The target is a DUF5329 domain-containing protein from Cellvibrionaceae.

Target sequence: MLVSSHAATAADQQTEAEREIQYLITFVADSGASFVRNGTAHDAKEAAGHLAMKYRNASRYAKTADDFIDNLASKSSITRRLYTVTTADGRELTASEWLHSALDEYRQSVSASSP

Starting binder: EEEEEEEEEEIARLNRIASALEKAFQAIIDPDKSLEEKEAAAREVFRQLLGPEAAEELIREVTRELRSYPGDDEKAYLERIRRIFLRALDRIQQ

A model of the two together, with the target as the first chain:
């Protein structure tokens, strides 16, 4: 008997968003990268803690992992300056670009491993 | 060499200040905090950074905005408070 996967329910989508957001926070914590906020670098664990705090306080603006990135993890709540990331090899990109790429890779890996 | 060390210390100081202000502003955003809790968070960070006279001026402005909530437009309300926090940051840099 084949089980056909149809469109996810609203509850399933919310649970998936929470898993994806947790993945992103852990990804940041384990990255070894530096986050730059308002011109000053923070280590990966501080950055992850900051993003977790923003999610905890403002989850109403993060119904999907995409919304989490766009609304909470991309820029300072006060100055609106974009967060940037410096990777271990010295590449600099916006936190938005970096996290969207990580999210896409996660989603690809979850789809590929599903029987 | 000495100028690099002084610049590095000032950057670290400004980083701690910006981080403290952002954390306090997250209390303002948090729907589970009471008006009193939000006022206390702003008071604590402003008093640490500005001294009591300047801090009380900005706390009074934050309190006025908190009393205007809930309006119909949460984003506009948060924007007005954000601007008060920006003025705190500007004062610290003087």
């Amino acid at each position: 008997m084949l089980v056909s996967s149809h469109a996810a329910t609203a509850a399933d989508q919310q649970t998936e968003a929470e898993r994806e957001i947790q993945y992103l926070i852990t990804f940041v914590a384990d990255s070894g990268a530096s986050f730059v906020r308002n011109g000053t670098a923070h280590d990966a664990k501080e950055a992850a803690g900051h993003l977790a705090m923003k999610y905890r306080n403002a989850s109403r603006y993060a119904k999907t992992a995409d919304d989490f990135i766009d609304n909470l993890a991309s820029k300072s709540s006060i100055t609106r300056r974009l967060y940037t990331v410096t990777t271990a090899d010295g590449r600099e990109l916006t936190a938005s670009e970096w996290l969207h790429s990580a999210l896409d890779e996660y989603r690809q890996s979850v789809s590929a491993s599903s029987p | 060499e000495e100028e690099e060390e002084e610049e590095e210390e000032e950057i670290a100081r400004l980083n701690r200040i910006a981080s403290a202000l952002e954390k306090a502003f997250q209390a303002i955003i948090d729907p589970d905090k009471s008006l009193e809790e939000k006022e206390a968070a702003a008071r604590e960070v402003f008093r640490q950074l500005l001294g009591p006279e300047a801090a009380e001026e900005l706390i009074r402005e934050v309190t006025r905005e908190l009393r205007s909530y809930p309006g119909d437009d949460e984003k506009a309300y948060l924007e007005r408070i954000r601007r008060i926090f920006l003025r705190a940051l500007d004062r610290i840099q003087q």

Every structure and outcome here is a computed prediction, not a laboratory measurement.

## Step 1: Positions 22 and 26

Does E22Q/Q26F help or harm the starting binder, our first running best? It greatly harms predicted binding, leaving no reliable pose. In the binder's first helix, Glu22 forms a salt bridge with target Arg37 and hydrogen bonds to Ser76, Tyr83 and the Ser77 backbone, while Gln26 hydrogen bonds to target Ser77. Losing the charge or the polar amide could disrupt this network.

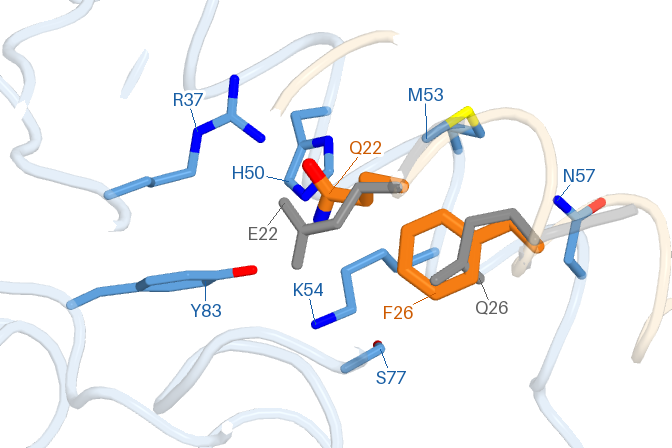
E22Q/Q26F overlaid on the earlier pose near target Arg37, Met53, Ser77 and Tyr83, with old side chains gray, new ones orange and target residues blue. In every panel, a dashed line is a polar contact in that particular model; the discussion ignores those that don't recur across predictions.

## Step 2: Positions 11, 74 and 85

Is binding increased, decreased or unchanged by I11V/E74R/F85W? Predicted binding decreases sharply, and the pose becomes uncertain. Binder Ile11 only grazes the target, but in helix 4, Glu74 pairs with target Arg60 and Phe85 rests on target Ile78. An arginine facing Arg60 may turn attraction into repulsion, though the bulkier tryptophan could also matter.

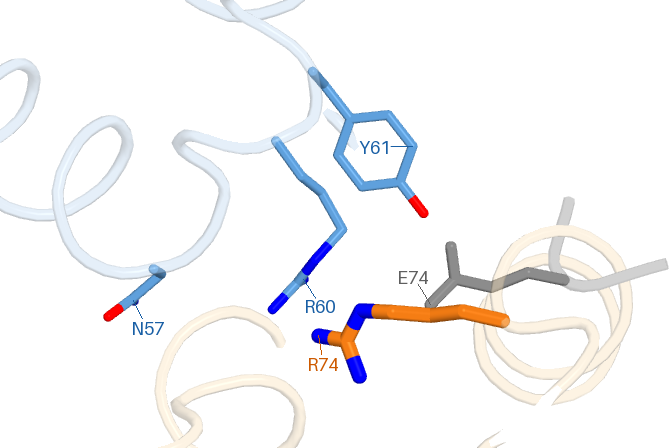
E74R near target Asn57, Arg60 and Tyr61.

## Step 3: Positions 23 and 79

Would K23W/E79W impair recognition of the target? Yes, predicted recognition suffers, with no dependable pose. Binder Lys23 lies against target Met53, and binder Glu79 forms a salt bridge with target Arg80. Tryptophan cannot supply that charge pairing and may be too large at either site.

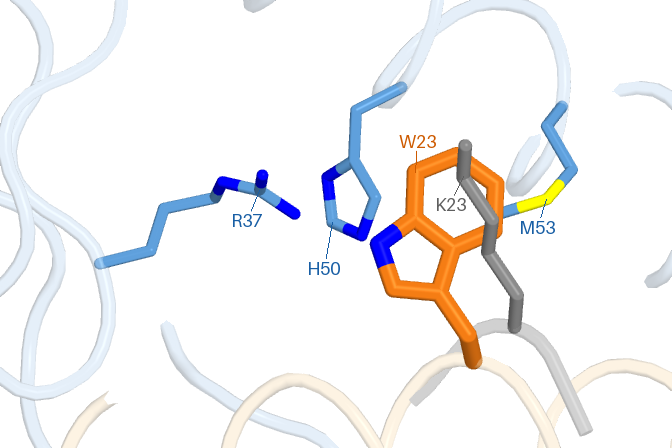
K23W near target Arg37, His50 and Met53.

## Step 4: Positions 25 and 82

Does F25V/R82Y help or harm? It does heavy predicted harm, and the binder finds no convincing placement. Binder Phe25 and Arg82 both press on target Ile78, and Arg82 also hydrogen bonds to its backbone. A small valine and a rigid tyrosine may fit this loop less well.

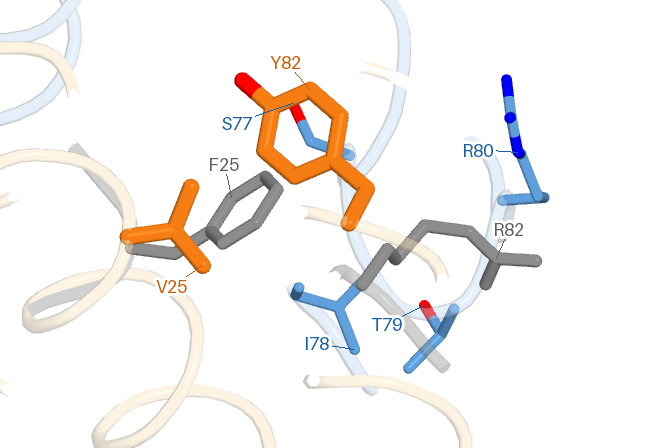
F25V/R82Y beside target Ser77, Ile78, Thr79 and Arg80.

## Step 5: Positions 18, 22 and 30

Which way does A18V/E22D/D30N move binding? Predicted binding increases, and this becomes the running best. Binder Val18 meets target Asn38 and Thr79, where alanine only brushed Asn38. Binder Asp22 gives up target Arg37 and Tyr83 but hydrogen bonds to Asn38, Ser76 and the Ser77 and Ile78 backbone. In the loop after helix 1, binder Asn30 stays against target Asn57. Any of the three could contribute.

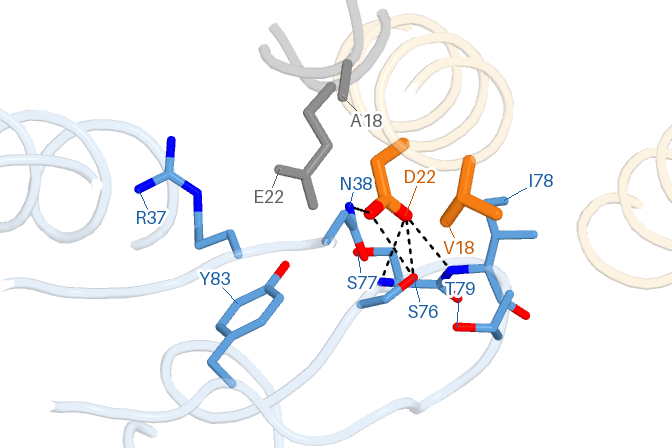
A18V/E22D near target Arg37, Asn38, Ser76, Ser77 and Thr79.

## Step 6: Positions 22, 31 and 78

Is it true that D22A/P31Y/L78I would impair recognition? It is, and the predicted loss is large, with no trustworthy pose. Alanine cannot make the side-chain hydrogen bonds of binder Asp22, a likely cost. The variant also replaces binder Pro31, which skims target Asn57 and Arg60, and reshapes binder Leu78, which leans on target Tyr61.

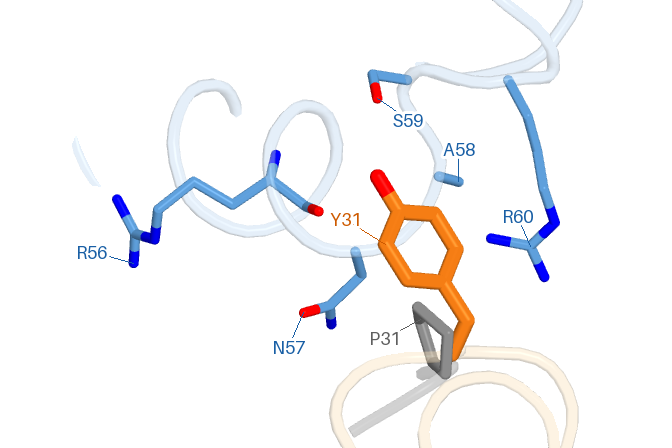
P31Y overlaid on the earlier pose near target Asn57 and Arg60.

## Step 7: Positions 31 and 79

Is P31K/E79V a help or a harm? It is predicted to harm binding severely, and no clear pose emerges. Valine removes the acid that pairs binder position 79 with target Arg80, as tryptophan did in step 3. That shared loss is suggestive, though the lysine at binder position 31 may also contribute.

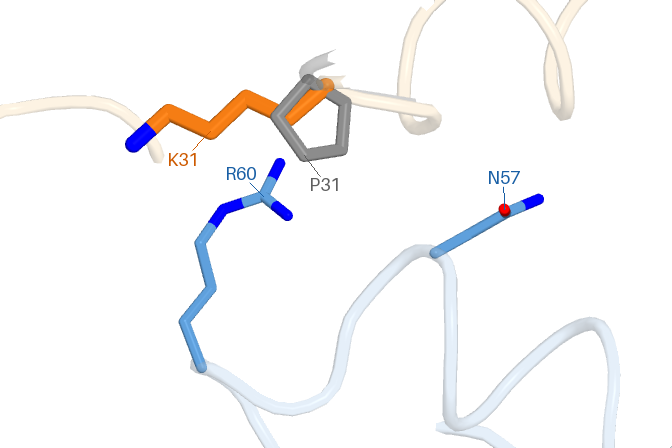
P31K overlaid on the earlier pose beside target Asn57 and Arg60.

## Step 8: Positions 26 and 31

Does binding rise, fall or hold with Q26W/P31F? Predicted binding falls. Binder Trp26 trades a hydrogen bond to target Ser77 for broad packing that includes Met53, Lys54 and Leu72, and binder Phe31 meets target Arg60. However, binder Val18 loses target Thr79 and binder Asp22 loses its bond to target Asn38. More bulk evidently need not mean a better fit.

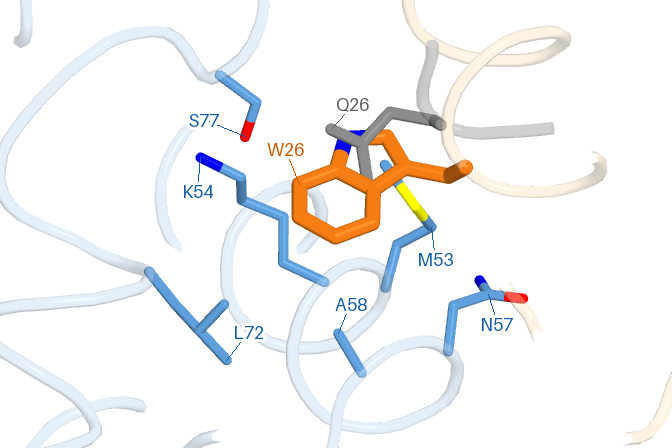
Q26W among target Met53, Lys54, Asn57, Ala58, Leu72 and Ser77.

## Step 9: Positions 26 and 31

Would Q26M/P31R weaken recognition? No, predicted recognition improves, and both changes enter the running best. Binder Met26 gives up the bond to target Ser77 and settles against Met53, Lys54 and Asn57, where a flexible, unbranched chain may fit comfortably. Binder Arg31 lies against target Arg60 despite their like charges, while binder Asp22 loses some hydrogen bonds. Neither change can claim the gain alone.

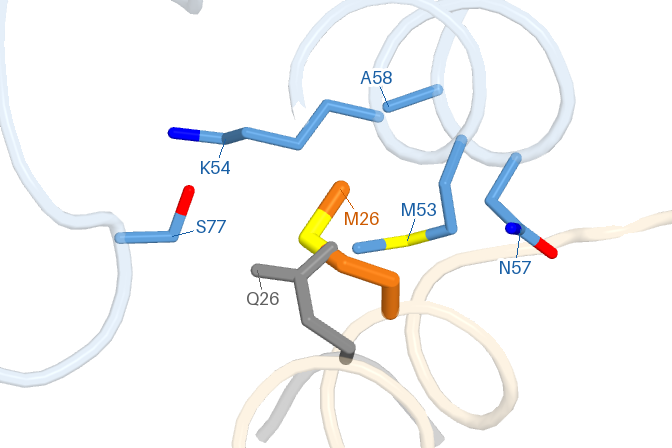
Q26M near target Met53, Lys54, Asn57 and Ser77.

## Step 10: Positions 22, 26 and 74

Does D22Y/M26L/E74N help or harm binding? The predicted harm is large, and the pose is unresolved. Binder Asp22 now pairs with target Arg37, and binder Glu74 with target Arg60, so neutral replacements forfeit both salt bridges. Branched leucine may also fit differently from binder Met26.

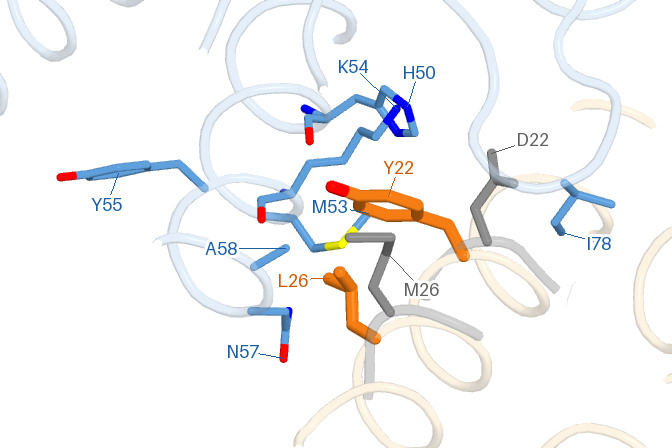
D22Y/M26L overlaid on the earlier pose near target His50, Met53, Lys54 and Ile78.

## Step 11: Positions 22 and 29

Is binding increased, decreased or unchanged with D22E/I29V? Predicted binding increases, giving a new running best. The restored binder Glu22 pairs with target Lys54 instead of Arg37 and hydrogen bonds to Ser76, Tyr83 and the Ser77 backbone, perhaps thanks to its longer reach. Binder Val29 keeps isoleucine's backbone bond to target Arg60 but leaves Tyr61, which gains a hydrogen bond from binder Glu74. The two changes' shares cannot be separated.

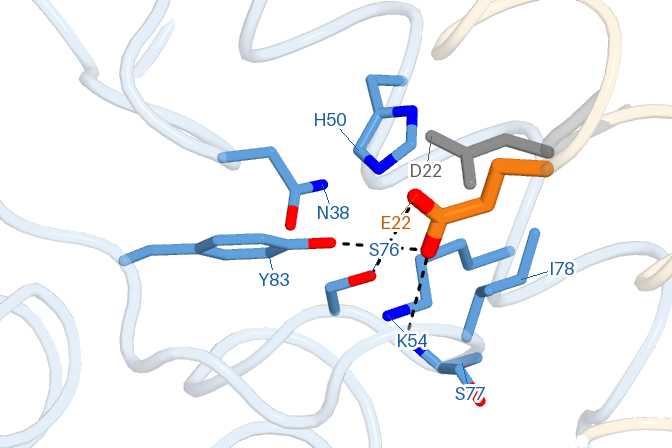
D22E among target His50, Lys54, Ser76, Ser77 and Tyr83.

## Step 12: Positions 22 and 26

Would E22K/M26L impair recognition? Yes, predicted recognition is badly impaired, and no firm pose remains. Lysine puts a positive charge where binder Glu22 paired with target Lys54, probably a poor match. Leucine again replaces binder Met26 against target Met53, so its own effect stays unclear.

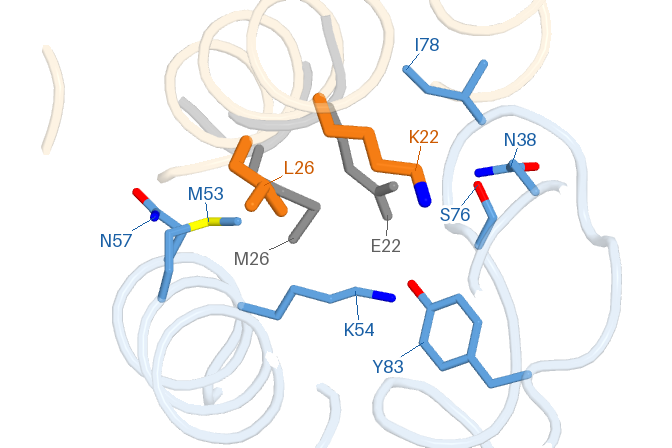
E22K/M26L overlaid on the earlier pose near target Met53, Lys54, Ser76 and Tyr83.

## Step 13: Positions 25 and 74

Does F25L/E74K help or harm? It harms predicted binding substantially. Binder Leu25 still touches target Ser77 and Ile78, as phenylalanine did, but binder Lys74 loses both the salt bridge to target Arg60 and the hydrogen bond to Tyr61. The charge reversal looks the likelier cause.

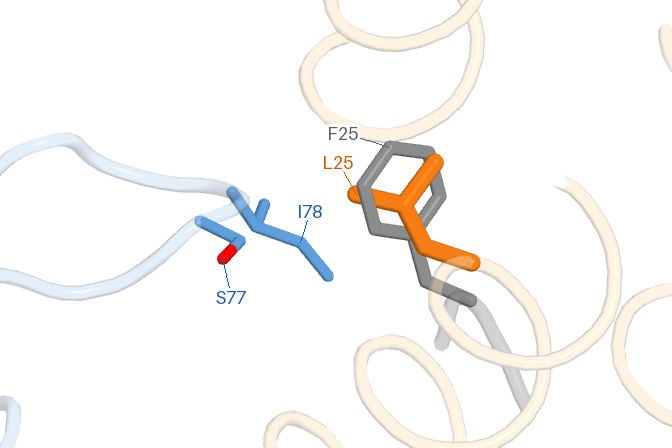
F25L against target Ser77 and Ile78.

## Step 14: Positions 26 and 30

What does M26F/N30E do to binding? Predicted binding decreases steeply. Binder Phe26 adds contacts with target Ala58 and Ser77, but binder Glu30 loses the hydrogen bond that Asn30 now makes to target Asn57. Binder Glu22 also parts from target His50 and Tyr83, and binder Phe25 from target Ile78. As in step 8, a ring at 26 may unsettle its neighbours.

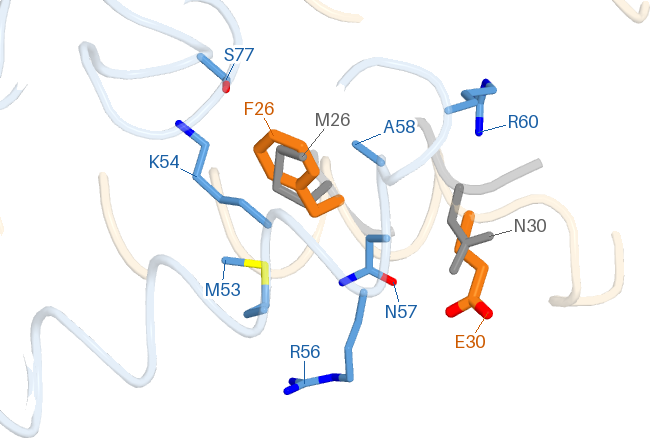
M26F/N30E near target Met53, Lys54, Asn57 and Ser77.

## Step 15: Positions 18 and 57

Is it true that V18Y/E57P would impair recognition? No, recognition is predicted to improve, and the running best takes both changes. Binder Tyr18 rests on target Asn38, as valine did, perhaps covering it more fully. Binder position 57, in helix 3, has no lasting target contact before or after. The contacts do not really explain this gain.

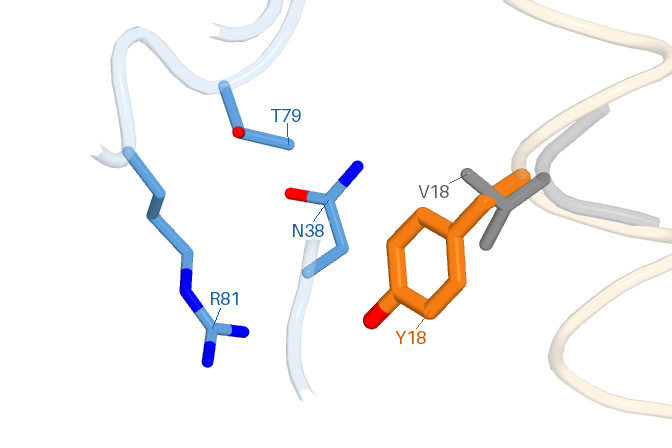
V18Y near target Asn38, Thr79 and Arg81.

## Step 16: Positions 31 and 82

Will R31E/R82Y help or harm? It is predicted to do great harm, leaving the pose in doubt. Binder Arg31 and Arg82 sit near target Arg60 and Arg80 respectively, so removing like charges might seem attractive. Yet both pack against the target, and Arg82 hydrogen bonds to the target's Ile78 backbone. Those contacts may outweigh any repulsion.

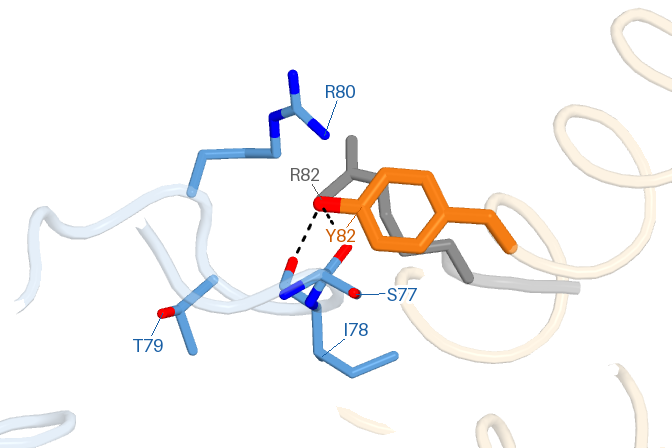
R82Y beside target Ser77, Ile78, Thr79 and Arg80.

## Step 17: Positions 15 and 22

Does binding increase, decrease or hold with N15Y/E22I? Predicted binding drops a long way, with no credible pose. Binder Asn15 hydrogen bonds to target His42, a bond that a large tyrosine may not preserve. Isoleucine can reproduce neither the salt bridge nor the side-chain hydrogen bonds of binder Glu22.

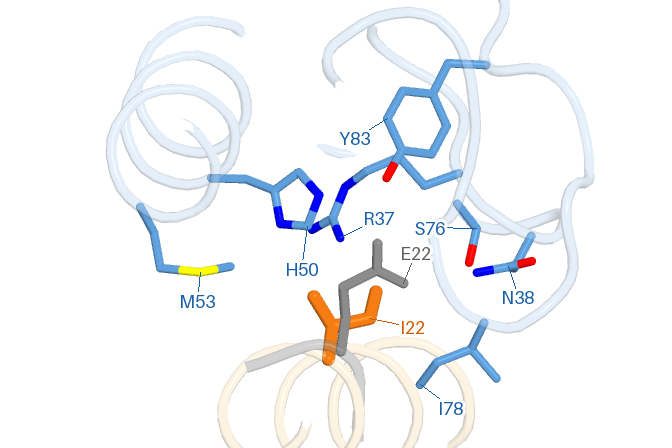
E22I overlaid on the earlier pose near target Arg37, His50, Ser76 and Tyr83.

## Step 18: Positions 15, 18 and 93

Would N15S/Y18V/Q93K impair recognition? Yes, predicted recognition declines. Binder Ser15 keeps the bond to target His42, Val18 still meets target Asn38, and binder position 93 stays clear of the target. Binder Glu22, however, switches from target Lys54 to Arg37 and exchanges its Ser77 backbone bond for bonds to Asn38 and His50. The decline fits a benefit from binder Tyr18 without proving one.

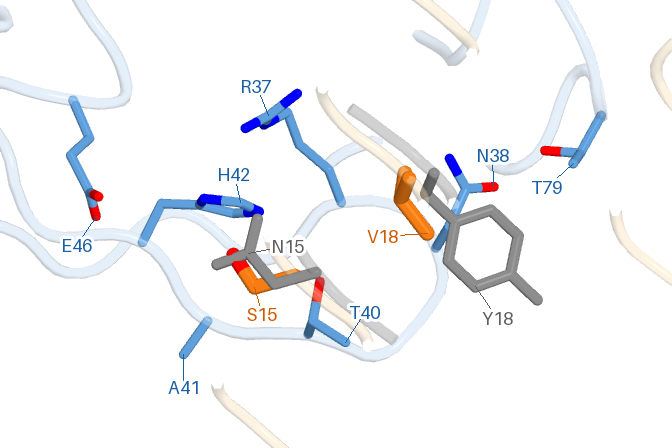
N15S/Y18V near target Arg37, Asn38, Thr40 and His42.

## Step 19: Positions 30 and 74

Does N30D/E74Q help or harm? It strongly harms predicted binding. Binder Asp30 leaves target Asn57 to pair with Arg60, while binder Gln74 loses both Arg60 and Tyr61. Binder Met26 also slips off target Met53 and Lys54. A salt bridge from position 30 apparently cannot make up for these losses.

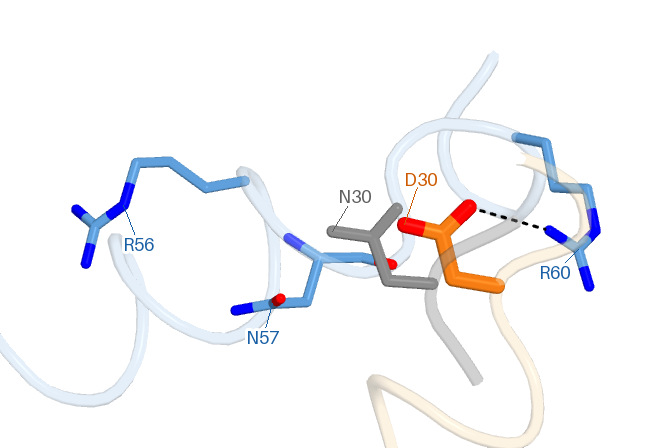
N30D near target Arg56, Asn57 and Arg60.

## What the predictions favor

The best design overall comes from step 15 and differs from the start by A18Y/Q26M/I29V/D30N/P31R/E57P. Its predicted binding is far better, and its interface is modelled with confidence.

Final binder: EEEEEEEEEEIARLNRIYSALEKAFMAIVNRDKSLEEKEAAAREVFRQLLGPEAAEPLIREVTRELRSYPGDDEKAYLERIRRIFLRALDRIQQ

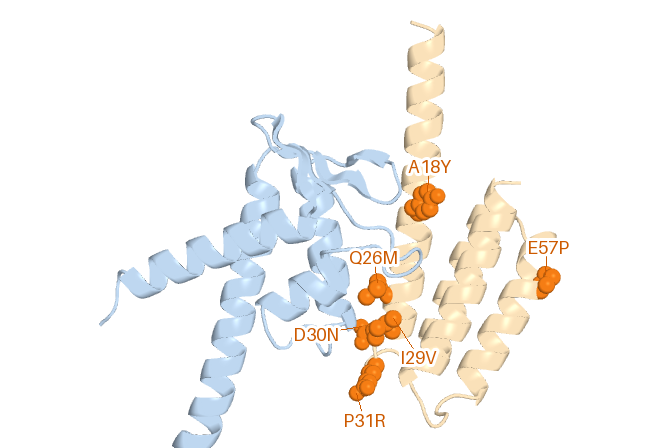
The final complex, with the target pale blue, the binder pale orange and side chains that differ from the start as orange spheres.

The predictions favor acids at three binder positions: Glu22 among target Lys54, Ser76, Ser77 and Tyr83, Glu74 facing target Arg60 and Tyr61, and Glu79 facing target Arg80. Aspartate also serves at 22, but every variant that neutralizes or reverses one of these charges fares worse.

Around them, the favored binder covers target Ile78 with Phe25, Arg82, Phe85 and Leu86, lays a flexible Met26 against target Met53, and rests Tyr18 on target Asn38. Binder Asn15 and Asn30 supply hydrogen bonds to target His42 and Asn57, while binder Val29 and Arg31 meet target Arg60.

The predictions argue against aromatic rings at binder position 26, against returning to an acid at 30, and against removing Arg31 or Arg82 merely because a like charge is near. Since no change is tried alone, these preferences are inferences from combinations.